# Side-chain swaps in an antibody Fv against a CutA homolog

The target, a CutA homolog from Pancrustacea: MSNGQDTRAVFVTAPSTEVAQTLAQACVNIIPGLTSVYEWEGKVQSDSESLLMIKTSDSKLSKLSEWVVQNHPYDVPEVIALPIQGGSESYINWIKETLKKAPIVKE

The starting Fv: VH: EVQLVESGGGLVQPGGSLRLSCAASEFTVSSYFMSWVRQAPGKGLEWVSVIYKSGSTLYADSVKGRFTISRDSSKNTLYLQMNSLRAEDTAVYYCARIYFRTPFAYWGQGTLVTVSS VL: DIQMTQPPSPLFASVGDRVTITCRASQSISDKLAWYQQKPGKAPKLLIYKASTLRSGVPSRFSGSGSETEFTLTISSLQPDDFATYYCQQNYSLLATFGQGTKVEIK

Here is the predicted structure of the unmutated complex.
Amino acid sequence: MSNGQDTRAVFVTAPSTEVAQTLAQACVNIIPGLTSVYEWEGKVQSDSESLLMIKTSDSKLSKLSEWVVQNHPYDVPEVIALPIQGGSESYINWIKETLKKAPIVKE
Amino acid sequence: EVQLVESGGGLVQPGGSLRLSCAASEFTVSSYFMSWVRQAPGKGLEWVSVIYKSGSTLYADSVKGRFTISRDSSKNTLYLQMNSLRAEDTAVYYCARIYFRTPFAYWGQGTLVTVSS
Amino acid sequence: DIQMTQPPSPLFASVGDRVTITCRASQSISDKLAWYQQKPGKAPKLLIYKASTLRSGVPSRFSGSGSETEFTLTISSLQPDDFATYYCQQNYSLLATFGQGTKVEIK
């Protein structure tokens, strides 16, 4: 297994699969059928959403997160990142190579 | 409280141009997705355009290529530039802001655009 | 485009009636459905979002139900202030679409 210390899995919730597709970048999975449960304004909420799992590098994380926030319809969007502790060598390498070729998304 | 005030409507001939303004108070327009929605006399609501927090834009097919949504952060104002106007563009035009997981929580009072020979 | 269909207008009712307004989507939109009230010469007012969540400050006689393709707005006991036109609107897509409206008129 390859060490994925410089790669990140970034999780973003979206209101629908259609909106999730507008946020998709490079290396992403879009997972439908998410139920989000949280407290908002003193009441428990239950939302039907979609989840994006974006794979990126540590060096690109800040720009990706900013881009997602700026292009996300929510005023307080969920954008959280986890280090990829490891993975199959060919897949980790593919992520790194794909990101080298991807331009920085600009408005 | 959050307020949106549209202006710039009026009478214009077919093929003419008009720029609508929407002045915002109590929030920064660039911090939210902002939309224009119109309503022809006696008809229903029709979404026209949205501008993202990033400045990216999306348009209804009926106005694509003729209308341009924009904003000026220094004036905290949303705009709709309408070119090549047609009779079917006659409507009250509203600006609206998306509030947490809702599409149009805040609306202006609207401004009437009449396209007539 | 996601088409939203409301039944023919007007709907005649008397003060005190239970009024039910339906809305149908041309595809599944999950719970991404909003209801608006509009009176002549006024901007639409958001009543309900996420199909059933009542906006703060909206009277409790209003309620919403449904999911996927079939949605209902209910006014449990119609008041004089409730004679208005009611629109449904999907926010499943950033290409928002509205129903044609249902006007509630005095019988």

The site centred on the target's loop from His72 to Pro77 and the helix end just before it, Val69 to Asn71. Alongside lay a patch from Pro15 to Thr22 and an acidic strand carrying Asp47 and Glu49. Binder residues are marked VH or VL, and unmarked residues are the target's. Numbering is sequential along each chain and follows no antibody scheme. Every structure and change in binding described here was predicted, and none was measured.

## The VH loops around Asn71 and Trp40

Round 1 swapped VH tyrosine 52 to lysine, in CDR-H2, where the ring had rested against Asn71. The variant was predicted to bind more tightly and became the running best. The lysine also leaned on Asn71, and VL Ser93 gained packing against Glu18. A flexible, positive side chain may have suited this acidic site, but the contacts gave no clear explanation.

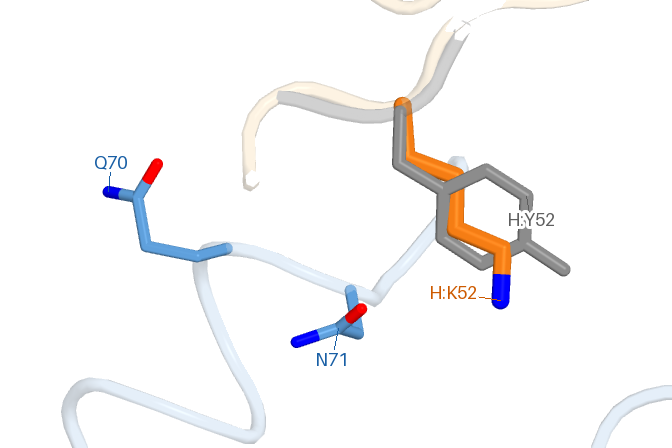
VH tyrosine 52 to lysine beside Gln70 and Asn71, with the old side chain gray, the new one orange and target residues blue. Only one of the repeated predictions is pictured each time, with dashes for its possible hydrogen bonds; the text counts only contacts that most of the models share.

In round 2 the swap was VH phenylalanine 100 to tyrosine, at a CDR-H3 position that lay against Tyr38 and Trp40. The design ranked about the same, and the swap was not kept. The tyrosine touched Trp40 and Asp75, apparently an even trade of neighbours.

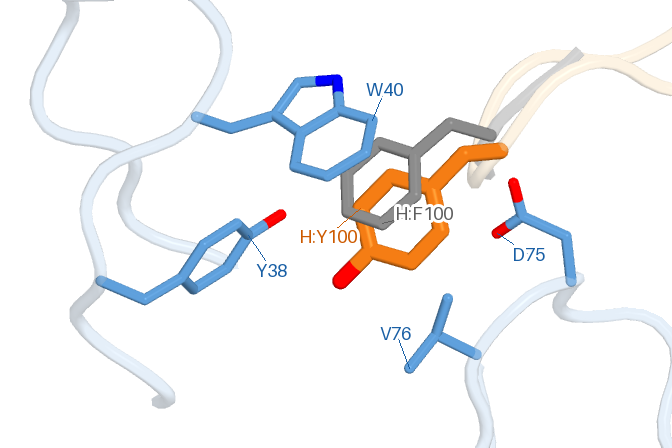
VH phenylalanine 100 to tyrosine, with Tyr38, Trp40 and Asp75.

Round 3 changed VH serine 54 to glutamine. This CDR-H2 serine had nestled against Gln70, bonding to it backbone to backbone, and had hydrogen-bonded to Asn71. The swap was expected to reduce affinity sharply and was dropped. Glutamine still hydrogen-bonded to both partners, so the contacts did not account for the loss; perhaps the longer side chain fitted poorly so close to the helix.

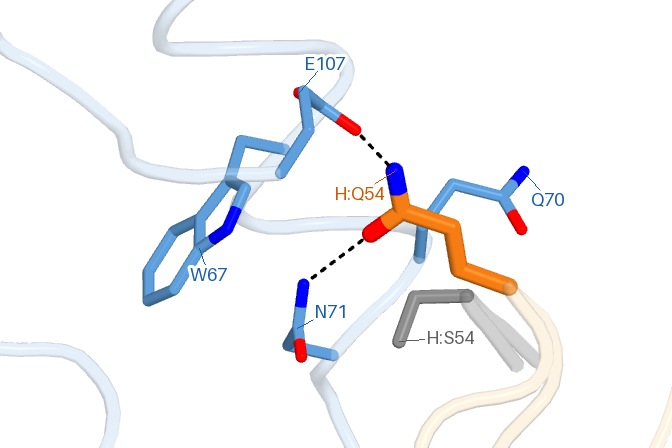
VH serine 54 to glutamine, with Trp67, Gln70 and Asn71.

## Across the VH and VL footprint

Round 4 combined VH lysine 53 to methionine, VH phenylalanine 100 to lysine and VL leucine 94 to tyrosine. VH Lys53 had hydrogen-bonded to the backbone of Val69, Gln70, His72 and Tyr74. The phenylalanine had touched Tyr38 and Trp40, and the leucine, in CDR-L3, had covered Val19, Thr22 and Pro73. By the model, this variant was far less likely to bind, and it was discarded. It could not be placed reliably, so its contacts were unknown. Methionine cannot donate hydrogen bonds to the carbonyls at a helix end as lysine can, which was a plausible cost, though any of the swaps could have contributed.

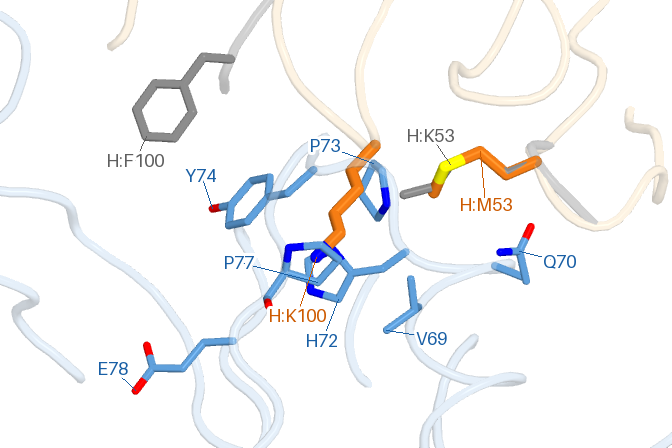
VH lysine 53 to methionine and VH phenylalanine 100 to lysine, laid onto the earlier design's pose, with Val69, His72 and Tyr74.

Round 5 brought together VH serine 54 to asparagine, VH phenylalanine 100 to arginine and VL lysine 32 to arginine. The serine had held Gln70 and Asn71, the phenylalanine had met Tyr38 and Trp40, and the CDR-L1 lysine had bonded to the backbone of Pro15 and Ser48. Predicted binding was much weaker, so the running best stood. No trustworthy pose emerged. Enlarging the hydrogen-bonding residues and removing the ring may each have hurt, but their effects could not be separated.

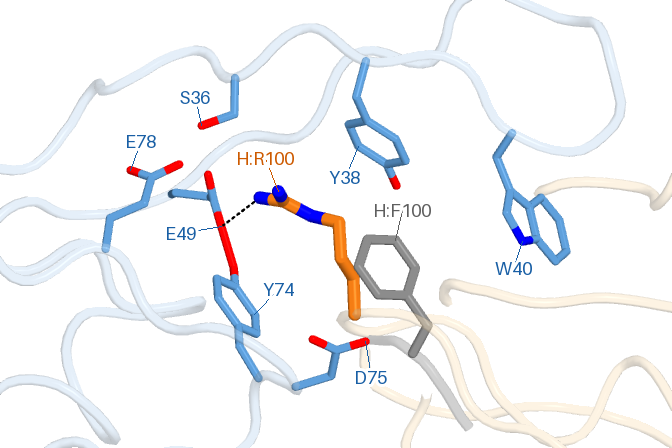
VH phenylalanine 100 to arginine, with Tyr38, Trp40, Tyr74 and Asp75.

In round 6 the swaps were VH lysine 52 to histidine, VH arginine 101 to isoleucine and VL serine 30 to glutamate. The lysine had touched Asn71, while the serine had only grazed Ser48. The CDR-H3 arginine had formed salt bridges with Asp47 and Glu49, hydrogen-bonded to Tyr38 and lain against Tyr38 and Tyr74. The combination ranked far worse and was set aside, with its position on the target unresolved. Together the swaps made the binder more negative, probably a poor match for this acidic surface.

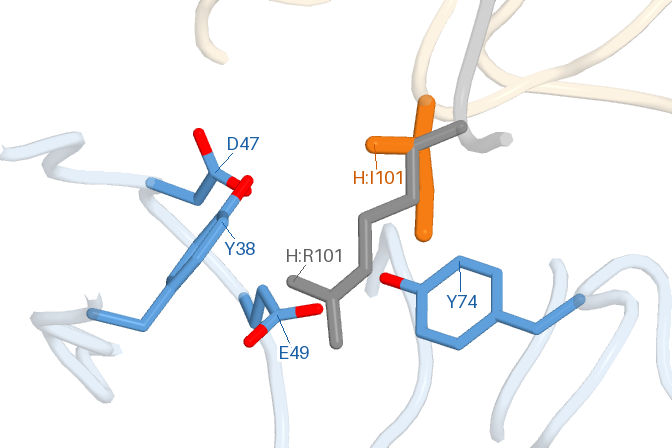
VH arginine 101 to isoleucine, with Tyr38, Asp47, Glu49 and Tyr74.

## CDR-H3 and its neighbours

Round 7 swapped VH tyrosine 99 to asparagine, replacing a residue that had hydrogen-bonded to Glu41. This was expected to enhance affinity, and it was carried forward. The asparagine packed against Asp75 and hydrogen-bonded to it. Next door, VH Phe100 left Tyr38 and Trp40 for Pro15 and Pro73, gaining a main-chain hydrogen bond with Pro73, while VH Arg101 lost its packing on Tyr38. The shorter side chain seemed to let CDR-H3 settle against the target's central loop.

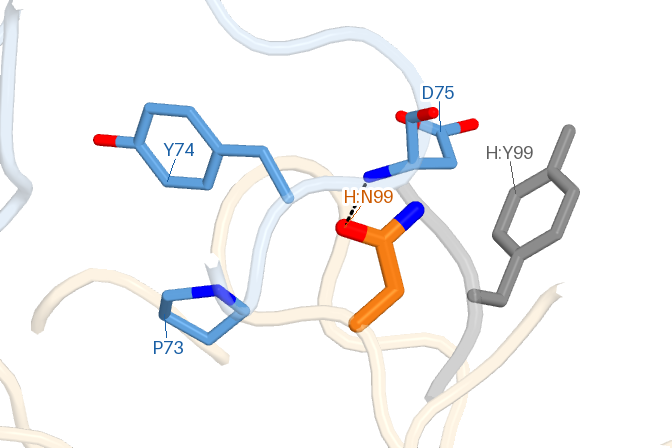
VH tyrosine 99 to asparagine, with the old binder laid onto the new pose beside Pro73, Tyr74 and Asp75.

Round 8 joined VH phenylalanine 33 to leucine with VH arginine 101 to isoleucine and VL leucine 94 to glutamine. The CDR-H1 phenylalanine had spanned Asn71, His72 and Pro73, the arginine now rested on Tyr74, and VL Leu94 had covered Val19, Thr22 and Pro73. The variant was predicted to bind far more weakly and went no further. The model gave no dependable arrangement for it. Thinner hydrophobic cover over Pro73 and the lost positive charge were both possible causes.

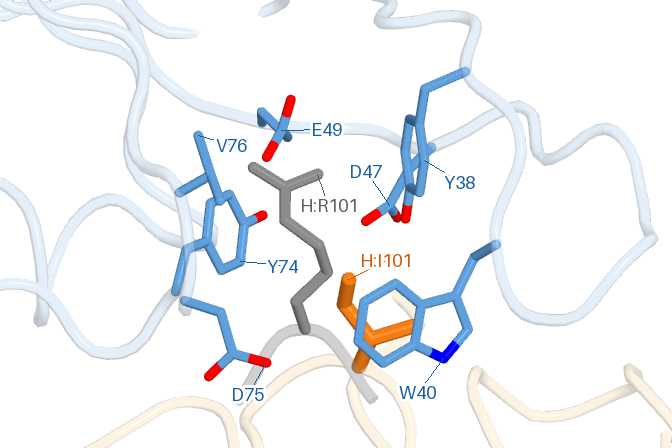
VH arginine 101 to isoleucine, with Asp47, Glu49, Tyr74 and Asp75.

Round 9 changed VH threonine 102 to isoleucine, at a CDR-H3 position with no lasting hold on the target. Predicted affinity was essentially unchanged, and the running best kept its threonine. Isoleucine found no steady partner either, which probably explained the indifference.

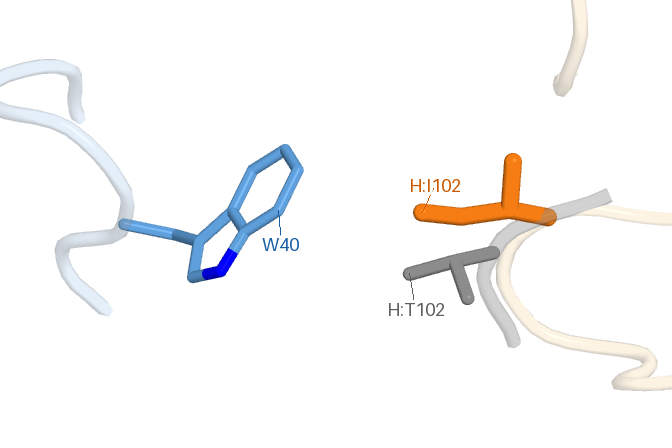
VH threonine 102 to isoleucine, with Trp40.

In round 10, VH threonine 102 to isoleucine came with VH isoleucine 98 to valine and VL leucine 95 to arginine. VH Ile98 had just brushed Pro73, and neither of the others had touched the target consistently. The resulting design was more likely to bind, by the model, and all three swaps entered the running best. The valine still only brushed Pro73 and the others remained without steady partners, so direct contacts did not explain the gain. Loop shape or the added positive charge might have mattered. The swap at VH 102 had been neutral alone, but no single change could be credited.

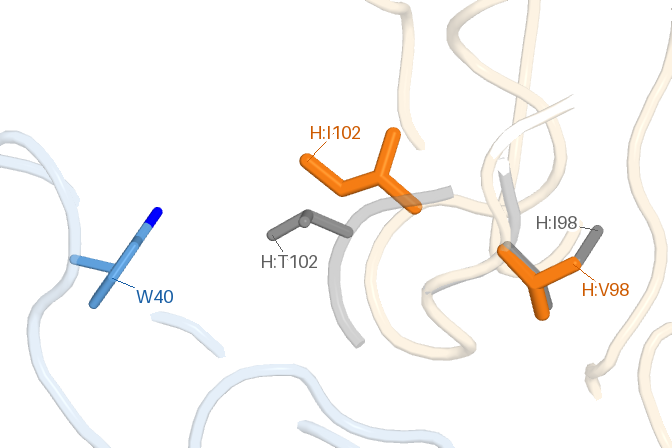
VH isoleucine 98 to valine and VH threonine 102 to isoleucine, with Trp40.

## The CDR-H1 aromatics

Round 11 swapped VH tyrosine 32 to histidine, where the ring had leaned on Asp75. The ranking hardly moved, and tyrosine stayed. Histidine hydrogen-bonded to Asp75, VH Arg101 traded its salt bridge with Asp75 for one with Glu49, and VL Lys50 gained packing on Asp47. These exchanges appeared to cancel out.

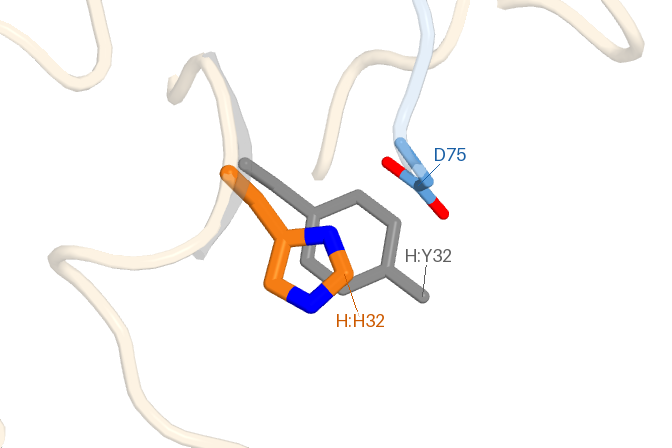
VH tyrosine 32 to histidine, with Asp75.

Round 12 changed VH phenylalanine 33 to tyrosine, adding a hydroxyl to the ring that lay across Asn71, His72 and Pro73. A large reduction in affinity was expected, and the swap was rejected. The tyrosine kept that packing and added a hydrogen bond to the Asn71 backbone. However, VH Lys52 came off Asn71, VH Lys53 lost its main-chain bond with Gln70, and VH Asn99 lost its bond to the Asp75 backbone. Making room for the hydroxyl probably displaced the neighbouring loops, costing more than the new bond returned.

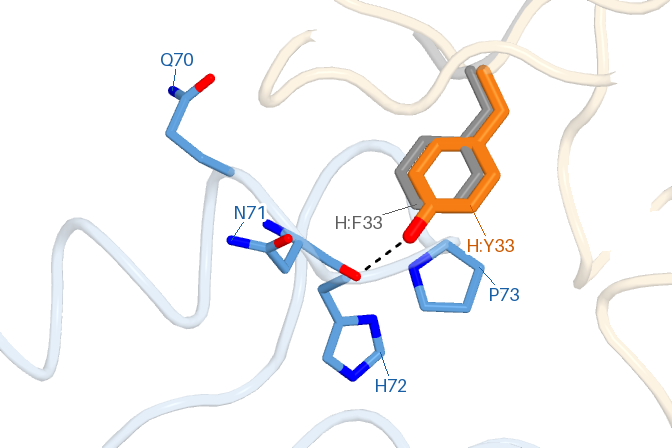
VH phenylalanine 33 to tyrosine, with Asn71, His72 and Pro73.

## CDR-H3 against Pro73, Tyr74 and Asp75

Round 13 repeated VH phenylalanine 100 to tyrosine, with the ring now seated among Pro15, Val19, Pro73 and Tyr74. The design ranked worse, so phenylalanine was retained. Tyrosine held only the packing and main-chain bond with Pro73. VH Asn99 lost its bond to the Asp75 backbone, and VH Arg101 exchanged Asp75 for Glu49. A hydroxyl tolerated in round 2 apparently did not suit this largely nonpolar pocket, a reminder that a swap's effect can change once a loop has moved.

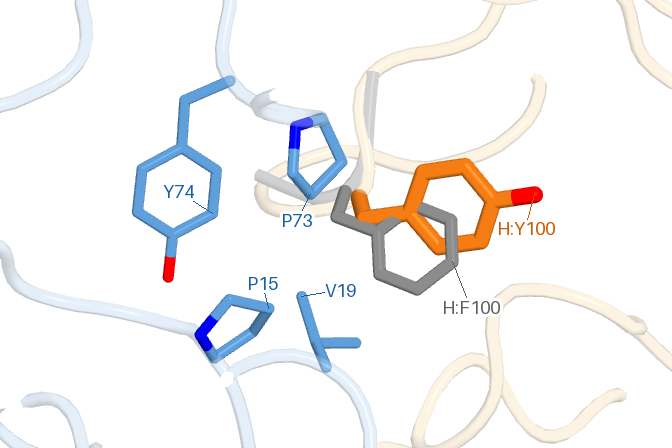
VH phenylalanine 100 to tyrosine, with Pro15, Val19, Pro73 and Tyr74.

Round 14 combined VH phenylalanine 100 to isoleucine, VH arginine 101 to proline and VL aspartate 31 to tyrosine. The phenylalanine had filled that same pocket, the arginine had lain on Tyr74 with salt bridges to Asp75 and Glu78, and the aspartate had skimmed Ser48. Binding was predicted to be much weaker, and none of the swaps was kept. Isoleucine no longer reached Val19, proline merely grazed Tyr74, and the new tyrosine still only skimmed Ser48. VL Ser93 gained packing on Glu18, but VH Asn99 let go of Asp75 entirely. The lost polar grip around Asp75 was a likely cause, though it could not be assigned to one swap.

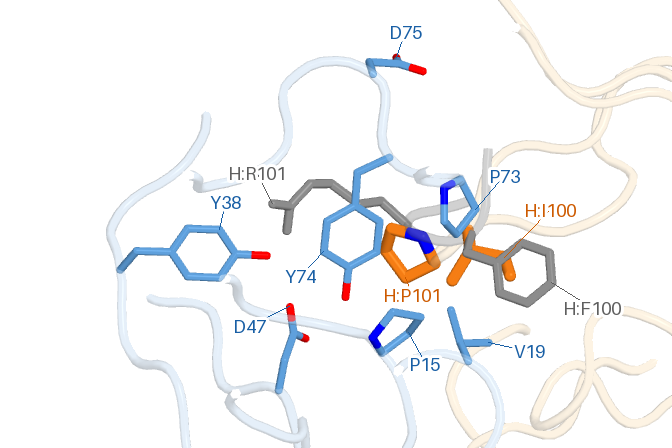
VH phenylalanine 100 to isoleucine and VH arginine 101 to proline, with Pro15, Val19, Pro73, Tyr74 and Asp75.

Round 15 swapped VH asparagine 99 to glutamate, where the amide had hydrogen-bonded to both the backbone and side chain of Asp75. By the model the variant was less likely to bind, and asparagine remained. Glutamate kept the packing and the backbone bond but put its negative charge beside that of Asp75, and VH Phe100 lost its main-chain bond with Pro73. Repulsion between the carboxylates was the probable reason.

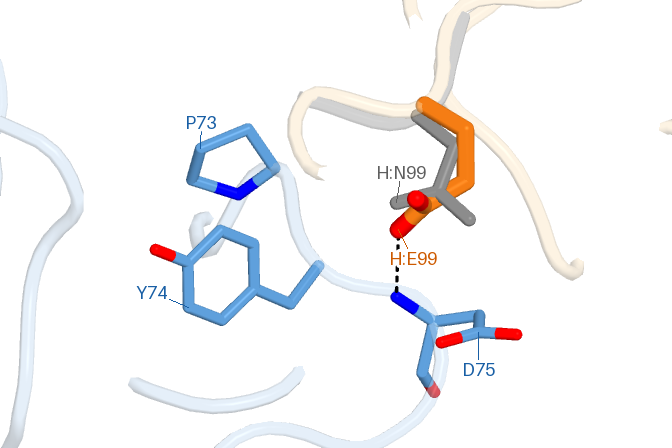
VH asparagine 99 to glutamate, with Pro73, Tyr74 and Asp75.

## The whole interface

The best design overall came from round 10. It ranked far better than the start, and its interface was predicted with confidence. It carried VH tyrosine 52 to lysine, VH isoleucine 98 to valine, VH tyrosine 99 to asparagine, VH threonine 102 to isoleucine and VL leucine 95 to arginine.

Its sequence: VH: EVQLVESGGGLVQPGGSLRLSCAASEFTVSSYFMSWVRQAPGKGLEWVSVIKKSGSTLYADSVKGRFTISRDSSKNTLYLQMNSLRAEDTAVYYCARVNFRIPFAYWGQGTLVTVSS VL: DIQMTQPPSPLFASVGDRVTITCRASQSISDKLAWYQQKPGKAPKLLIYKASTLRSGVPSRFSGSGSETEFTLTISSLQPDDFATYYCQQNYSLRATFGQGTKVEIK

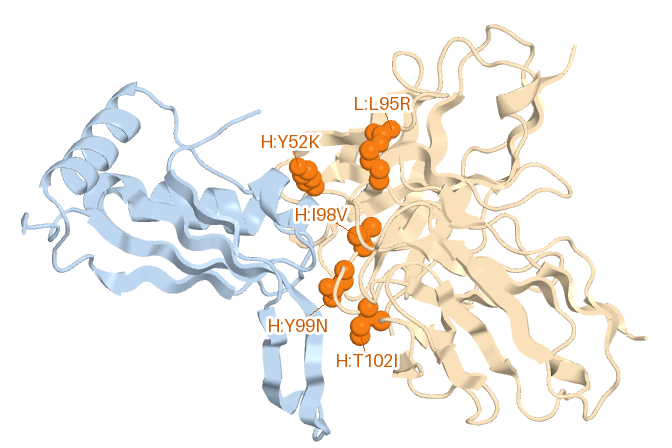
The whole final complex, with the target pale blue, the binder pale orange and side chains that differ from the start as orange spheres.

The predictions favored a binder that surrounded Pro73 with nonpolar side chains: phenylalanine at VH 33 and VH 100, with leucine at VL 94. Around that core they favored lysine at VH 52, a small serine at VH 54 and a short, neutral amide at VH 99 facing Asp75. VH Lys53 and VL Lys32 held target backbone, and VH Arg101 paired with acidic residues, although these, like VL Leu94, were changed only in combination. VL Lys50, VL Tyr92 and VL Ser93 supplied further polar contacts that went untested. VH 32 tolerated histidine, and VH 102 tolerated isoleucine. The predictions argued against hydroxyls on the core phenylalanines, a longer side chain at VH 54, an acid beside Asp75 and, less certainly, removing positive charge from the interface.